Biochemist: The target is a CopC domain-containing protein from Alphaproteobacteria: MKVKLGAGLVTAAFLCMSAGAAFAHSFLVDASPSAKDHVAASPKLVKLRFGGGVEAAYSTIAILGADGKTIVEGAKGAPDKPRELTLDAPDLAAGKYTVKYRVLSSDGHIVEGKYEFTVDAH

The starting nanobody, numbered sequentially rather than by an antibody scheme, is: EVQLLESGGGEVQPGGSLRLSCAASGFTVRSSLMHWYRQAPGKQREWVSTILPDGRTGYAESVKGRFTISRDNAKNTLYLQMSSLRAEDTAVYYCARDSLVRKRPDVWGQGTLVTVKP

The two are predicted to dock like this:
């Protein structure tokens, strides 16, 4: 009787907290460069990590300049990193940039967002 | 020329059901990434549901369990079966096709109005 009482509920609550993060469909969890970052040099790539699997074939990332024009757009995935998308970046001059994404999650959700980062003058 | 035409909208009581249709021409629905969107008065257009070419489906949390996206490939038609309708579901409903190149909607229908009476 005592053996099952707390462990099962705690395990279920702990899994619900982990699976409660399952309400976090493929939301953006991490980015490099991240929002409001100041980077000393042009990044080689933009890397986005999501809360769930993403479909690279139906997804895109864009880097926009301060004038709002698209500099580069695309998305690469890797089979061993089903939650990550990357975009190779060209050499970026000092300035402010916007990363914009529209991603199809593996569970069929459309996830969109944008954030800014800055390449510092040096 | 590529076109989408929605139909099946109308007035319904809360808890009621409607089936929306989206007839496609100029391309094949089966091989396309297809969506339903909606726009309530004074609001931005919002994503509702997706069907992938391989048949996987996804739903916004606000409609999950109440709405079902499907297609009839012989009729080249997309459907949205709506049940347990609520006042918050009142909107113009649009079907859309994603561009394979741009990875965003490039074809929209003109929309069909769904009104759920309070």
């Amino acid at each position: 009787m005592k053996v099952k009482l707390g462990a099962g509920l705690v395990t279920a609550a702990f899994l619900c907290m982990s699976a409660g993060a399952a309400f976090a469909h493929s939301f953006l969890v991490d980015a490099s460069p991240s929002a409001k970052d100041h980077v000393a040099a042009s990044p080689k790539l933009v890397k986005l990590r999501f809360g769930g699997g993403v479909e690279a074939a139906y997804s895109t990332i864009a880097i926009l300049g301060a004038d709002g024009k698209t500099i580069v757009e695309g998305a690469k995935g890797a089979p061993d990193k089903p939650r990550e998308l990357t975009l190779d970046a060209p050499d970026l001059a000092a300035g402010k940039y916007t990363v914009k994404y529209r991603v199809l999650s593996s569970d069929g959700h459309i996830v969109e967002g944008k954030y800014e980062f800055t390449v510092d003058a040096h | 020329e590529v076109q989408l035409l929605e139909s099946g909208g109308g007035e319904v009581q809360p808890g009621g059901s409607l089936r929306l249709s989206c007839a496609a021409s100029g391309f094949t629905v089966r091989s396309s990434l297809m969506h339903w969107y909606r726009q309530a008065p004074g609001k931005q257009r919002e994503w509702v549901s997706t069907i992938l070419p391989d048949g996987r489906t996804g739903y916004a949390e606000s409609v999950k369990g109440r709405f079902t996206i499907s297609r009839d490939n012989a009729k080249n038609t997309l459907y949205l079966q709506m049940s347990s309708l609520r006042a918050e579901d009142t909107a113009v409903y649009y079907c859309a096709r994603d561009s394979l190149v741009r990875k965003r909607p490039d074809v929209w229908g003109q929309g069909t109005l769904v009104t759920v009476k309070p």

Structural biologist: All structures and binding outcomes here are computed predictions, not measurements.

Biochemist: What happens with nanobody histidine 35 to tyrosine, leucine 52 to tryptophan and lysine 103 to aspartate?

Structural biologist: Predicted affinity falls sharply against the start, our reference. Originally, His35 in CDR1 hydrogen-bonds to target Arg102, Leu52 in CDR2 touches target Leu104, and Lys103 in CDR3 lies along target Ala57 to Thr60. Larger rings and a reversed charge may disrupt this fit, but the design cannot be placed reliably.

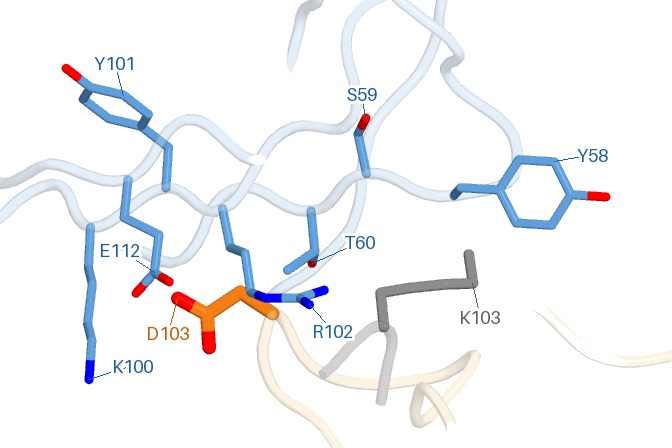
Lysine 103 to aspartate, overlaid on the reference near target Tyr58 and Arg102, with the old side chain gray, the new orange and target residues blue. These views use one predicted model apiece and draw its polar contacts as dashes; the text counts only contacts that most of the models share.

Biochemist: And histidine 35 to leucine, threonine 50 to histidine and proline 105 to aspartate?

Structural biologist: This is expected to be a much weaker binder, with no dependable pose. Leucine cannot make His35's hydrogen bond, and Pro105, which rests against target Arg102, is gone too.

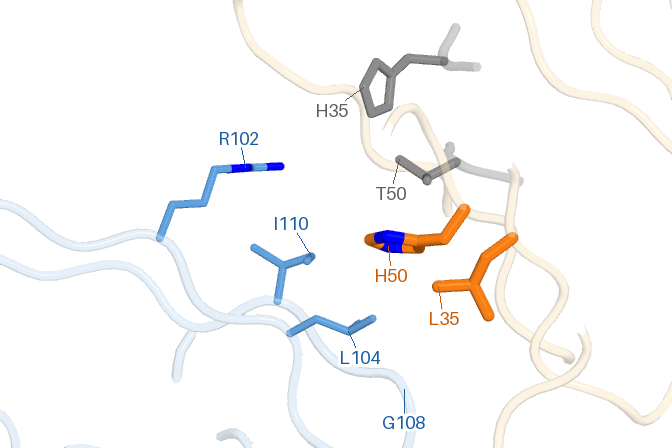
Threonine 50 to histidine and histidine 35 to leucine, near target Arg102 and Ile110.

Biochemist: What about leucine 52 to phenylalanine, aspartate 98 to leucine and leucine 100 to alanine?

Structural biologist: Predicted affinity rises greatly, making this the reference. Phe52 reaches beyond target Leu104 to Glu55 and Ser106 through Gly108. In CDR3, Leu98 trades a salt bridge with target Arg102 for packing against target Tyr58 and Leu104, while Ala100 gains contact with that tyrosine.

The pose shifts: nanobody His35 and Tyr37 lose their hydrogen bonds to target Arg102, while nanobody Trp47 and Thr50 gain bonds to the target's Gly108 backbone. Broader packing plausibly outweighs the losses, though no mutation can be credited alone.

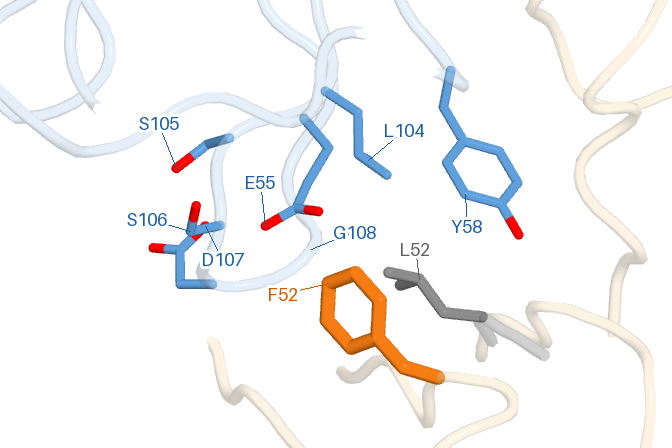
Leucine 52 to phenylalanine, near target Glu55 and Leu104 through Gly108.

Biochemist: From there, leucine 33 to asparagine, arginine 56 to tyrosine, tyrosine 59 to phenylalanine and arginine 102 to tryptophan?

Structural biologist: Predicted affinity is far lower, and the placement is uncertain. Tyrosine cannot keep Arg56's salt bridge from CDR2 to target Glu55, and asparagine offers target Tyr58 less hydrophobic surface than Leu33 in CDR1.

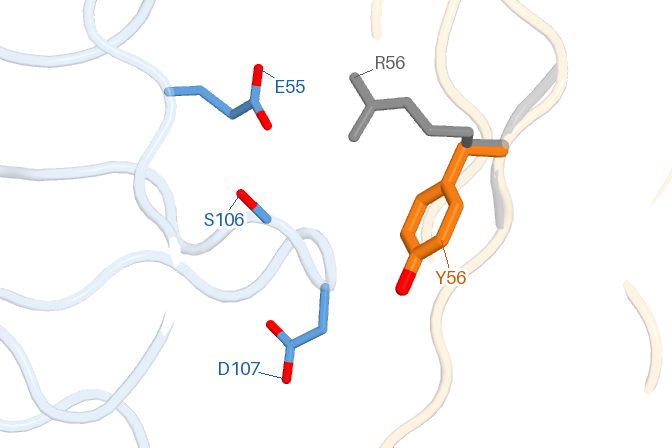
Arginine 56 to tyrosine, overlaid near target Glu55.

Biochemist: How about phenylalanine 52 to leucine, leucine 98 to glutamate and alanine 100 to leucine?

Structural biologist: These are predicted to weaken binding greatly. No clear pose emerges, but they nearly restore the starting chemistry, probably surrendering the added packing around target Tyr58 and Leu104.

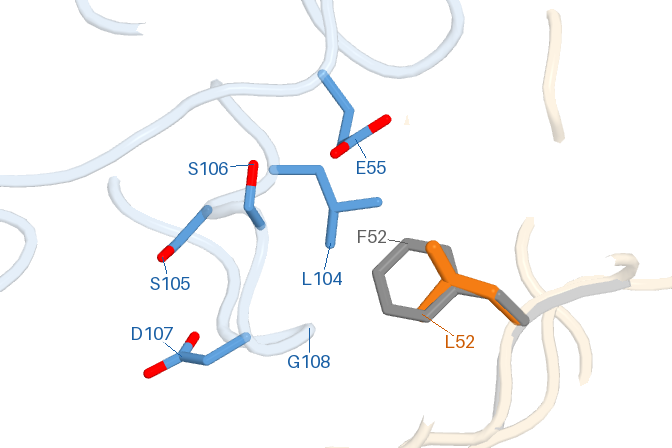
Phenylalanine 52 to leucine, overlaid near target Glu55 and Leu104.

Biochemist: Leucine 33 to valine, arginine 56 to glycine, glycine 58 to phenylalanine and arginine 102 to leucine?

Structural biologist: Predicted affinity drops steeply, without a trustworthy pose. The charge paired with target Glu55 disappears, and a ring replacing Gly58 might crowd target Asp107, which the glycine only grazes.

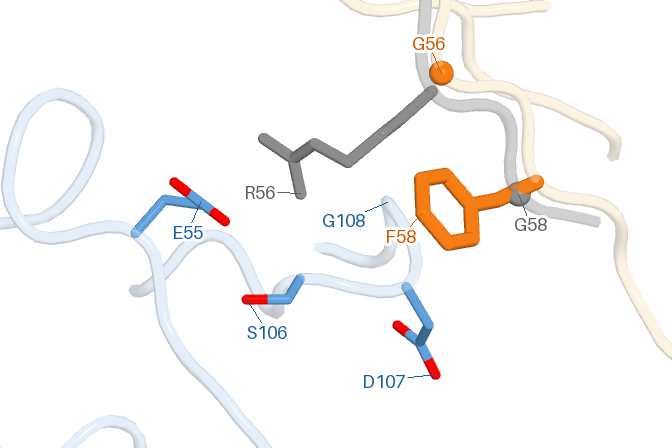
Glycine 58 to phenylalanine and arginine 56 to glycine, near target Glu55 and Asp107.

Biochemist: What of leucine 33 to isoleucine, phenylalanine 52 to isoleucine, lysine 103 to glutamine and proline 105 to methionine?

Structural biologist: A much weaker binder is expected. Its contacts are unresolved, but isoleucine lacks Phe52's broad face, and glutamine may not reproduce Lys103's hydrogen bond to the target's Ala57 backbone.

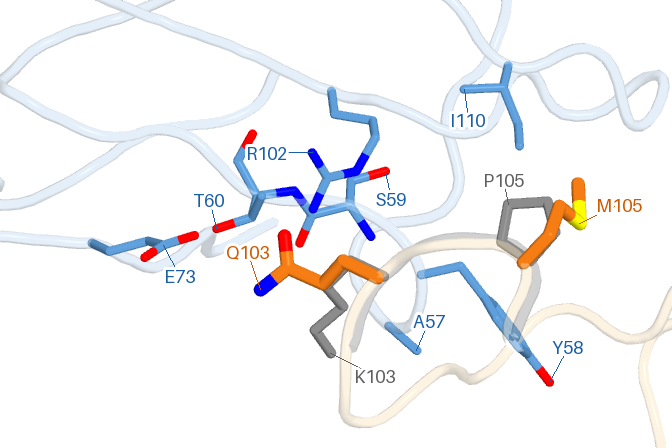
Lysine 103 to glutamine and proline 105 to methionine, overlaid near target Ala57 and Ile110.

Biochemist: Within CDR3 alone, leucine 98 to isoleucine, lysine 103 to glutamine and arginine 104 to valine?

Structural biologist: Predicted affinity is much lower. Ile98 meets target Ile110 instead of Tyr58 and Leu104, and Gln103 hydrogen-bonds to target Thr60 instead of Ala57. Framework Trp47 also loses its bond to target Gly108. Altered branching and reach may seat the loop less well.

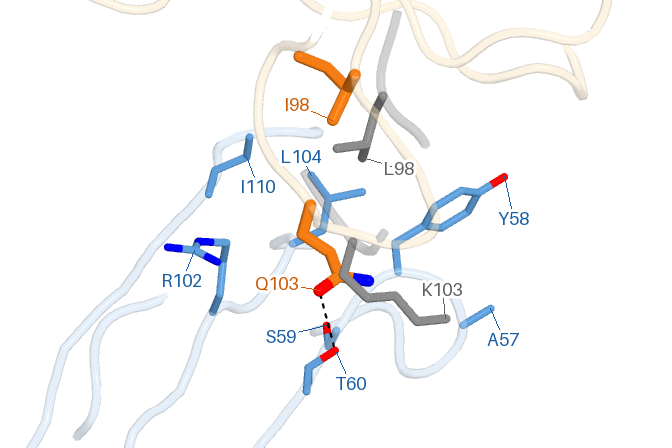
Lysine 103 to glutamine and leucine 98 to isoleucine, near target Tyr58, Thr60 and Ile110.

Biochemist: And phenylalanine 52 to methionine, leucine 98 to glutamine and arginine 104 to tyrosine?

Structural biologist: Predicted affinity falls heavily, leaving no credible pose. Phe52 and Leu98 both cover target Leu104, and a flexible chain and a polar amide may shield it poorly.

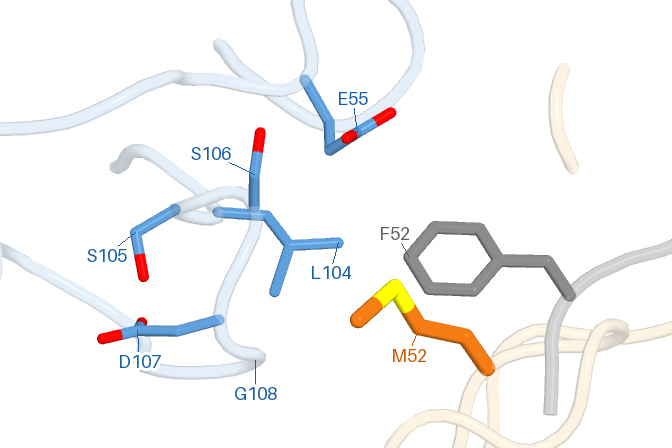
Phenylalanine 52 to methionine, near target Leu104 and Ser106.

Biochemist: Leucine 33 to glycine, phenylalanine 52 to histidine and arginine 102 to glutamine?

Structural biologist: Together they are predicted to weaken binding severely. The arrangement is uncertain, but glycine leaves no side chain for target Tyr58, and histidine offers target Leu104 a smaller, more polar ring.

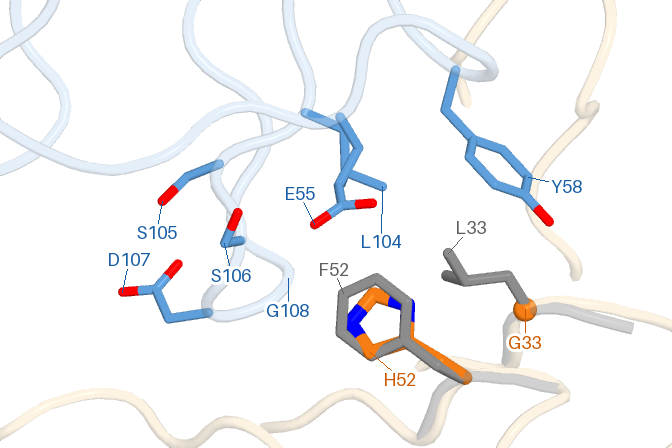
Phenylalanine 52 to histidine and leucine 33 to glycine, overlaid near target Tyr58 and Leu104.

Biochemist: What follows from leucine 33 to arginine, phenylalanine 52 to tryptophan, arginine 56 to glutamate and arginine 102 to glycine?

Structural biologist: Far lower predicted affinity, with no settled placement. Glu56 could repel target Glu55, formerly a salt-bridge partner, and tryptophan may be too bulky for Phe52's space.

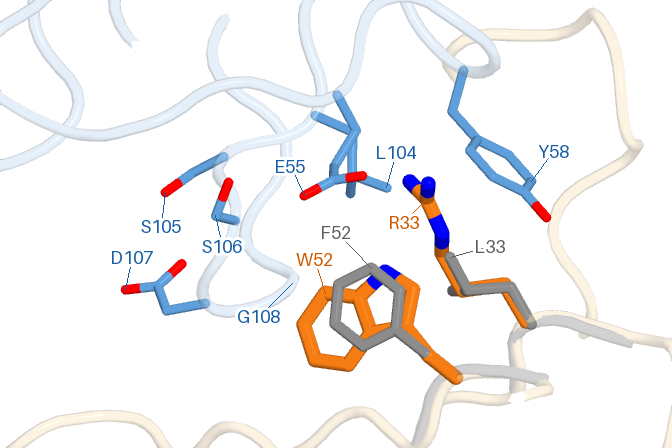
Phenylalanine 52 to tryptophan and leucine 33 to arginine, overlaid near target Glu55 and Tyr58.

Biochemist: Phenylalanine 52 to valine, arginine 56 to lysine, leucine 98 to glutamine and arginine 102 to aspartate?

Structural biologist: This design is expected to bind far more weakly, and its pose is unreliable. Lysine keeps the charge facing target Glu55, but Val52 and Gln98 probably sacrifice hydrophobic packing.

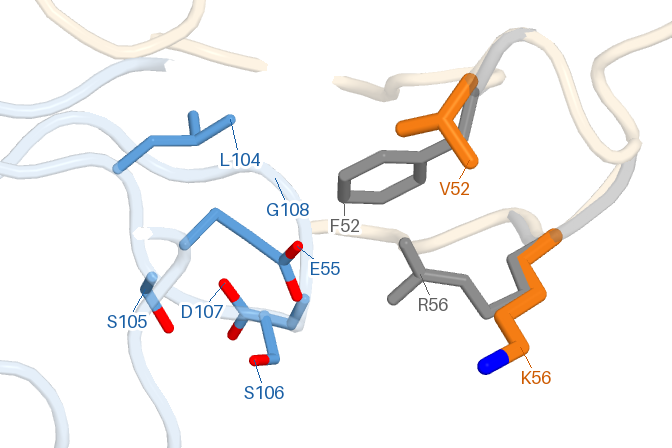
Phenylalanine 52 to valine and arginine 56 to lysine, overlaid near target Glu55 and Leu104.

Biochemist: How about proline 53 to alanine, leucine 98 to tyrosine and alanine 100 to isoleucine?

Structural biologist: Predicted affinity is essentially unchanged, so the reference stays. Tyr98 packs against target Tyr58 and Ile110 and hydrogen-bonds to the former's backbone, perhaps offsetting lost contact with target Leu104. Ile100 still meets target Tyr58, and Pro53 has little contact to lose.

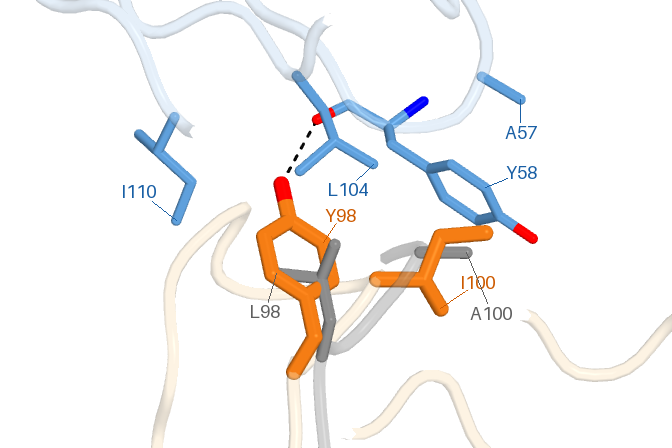
Leucine 98 to tyrosine and alanine 100 to isoleucine, near target Tyr58 and Ile110.

Biochemist: Arginine 30 to serine, serine 32 to alanine, valine 101 to isoleucine and proline 105 to isoleucine?

Structural biologist: Predicted affinity is higher, and this becomes the reference. In CDR3, Ile105 sits against target Ile110, a reasonable hydrophobic match, but so does the proline it replaces. The other three positions make no lasting contact before or after, and nanobody Arg102 loses its backbone hydrogen bond to target Arg102. The contacts do not explain the gain.

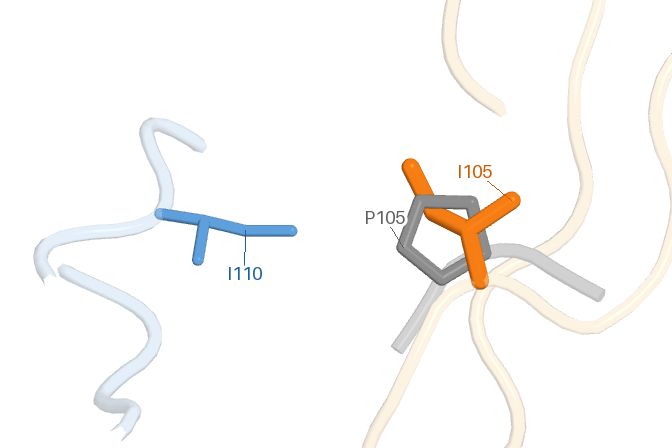
Proline 105 to isoleucine, beside target Ile110.

Biochemist: On that background, leucine 33 to phenylalanine, tyrosine 59 to aspartate, alanine 100 to leucine and arginine 102 to glycine?

Structural biologist: Predicted affinity falls sharply. Phe33 gains contact with target Leu104, but Phe52 loses it, Leu98 leaves target Tyr58, and Trp47 loses its bond to target Gly108. The larger side chains may displace their neighbours.

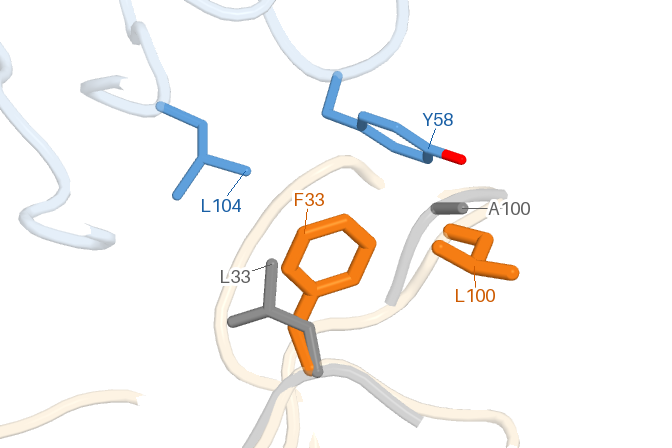
Leucine 33 to phenylalanine and alanine 100 to leucine near target Tyr58 and Leu104, with the reference overlaid on the new pose.

Biochemist: And leucine 33 to asparagine, glycine 58 to alanine and alanine 100 to aspartate?

Structural biologist: These are predicted to weaken binding. Asn33 and Asp100 still touch target Tyr58, but polar groups probably suit its ring less well. Ala58 now packs against target Asp107, while Trp47 loses that contact and Phe52 leaves target Leu104.

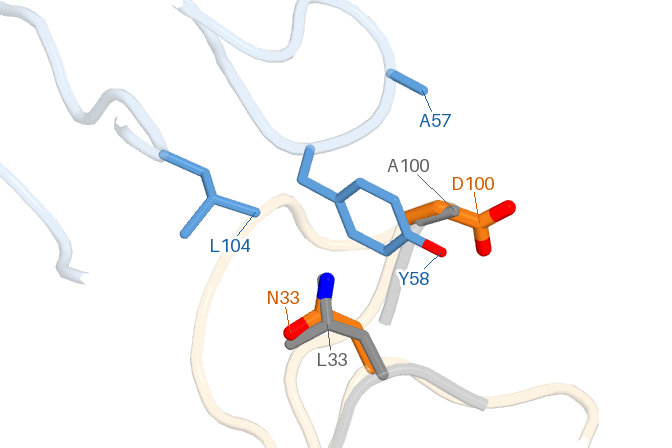
Leucine 33 to asparagine and alanine 100 to aspartate, near target Tyr58.

Biochemist: Leucine 98 to aspartate, alanine 100 to leucine, isoleucine 101 to valine and arginine 104 to leucine?

Structural biologist: A weaker binder is expected. Asp98 regains the salt bridge with target Arg102 but gives up target Leu104. Leu100 adds contact with target Ala57, while Trp47 loses its bond to target Gly108. The gains apparently do not repay the losses.

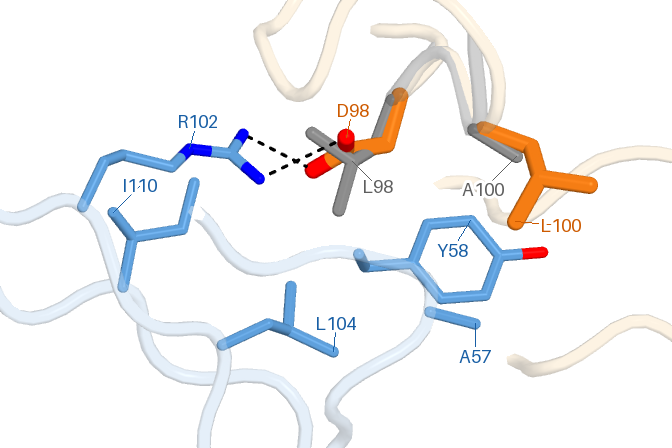
Leucine 98 to aspartate and alanine 100 to leucine near target Tyr58 and Arg102, with the reference overlaid on the new pose.

Biochemist: What about phenylalanine 52 to proline, leucine 98 to asparagine and arginine 104 to tyrosine?

Structural biologist: Predicted affinity is far lower, with no convincing pose. Both side chains covering target Leu104 are replaced, and proline may also distort CDR2.

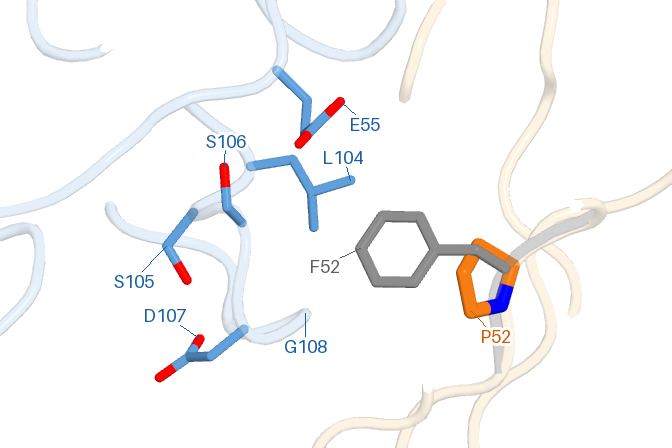
Phenylalanine 52 to proline, overlaid near target Leu104 and Gly108.

Biochemist: Which design comes out best overall?

Structural biologist: The one carrying Ser30, Ala32, Phe52, Leu98, Ala100, Ile101 and Ile105. Its interface is confidently modelled, and its predicted affinity is far above the start's: EVQLLESGGGEVQPGGSLRLSCAASGFTVSSALMHWYRQAPGKQREWVSTIFPDGRTGYAESVKGRFTISRDNAKNTLYLQMSSLRAEDTAVYYCARLSAIRKRIDVWGQGTLVTVKP

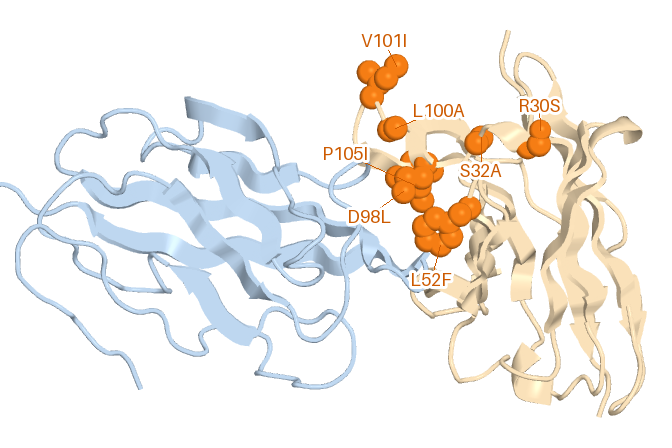
The final complex, with the target pale blue, the nanobody pale orange and side chains differing from the start as orange spheres.

Biochemist: So what does this target want from a binder?

Structural biologist: The predictions favor hydrophobic cover for target Tyr58, Leu104 and Ile110, supplied by nanobody Leu33, Phe52, Leu98, Ala100 and Ile105. Tyr98 with Ile100 also appears tolerated. Around that patch they favor polar anchors: Arg56 pairing with target Glu55, Lys103 reaching the target's Ala57 backbone, and Trp47 and Thr50 bonding to its Gly108 backbone.

They disfavor replacing nanobody Leu33, Phe52, Arg56 or Lys103, even with similar residues, and putting acids or amides at position 98. Every design changes several residues, so these preferences are inferred from combinations.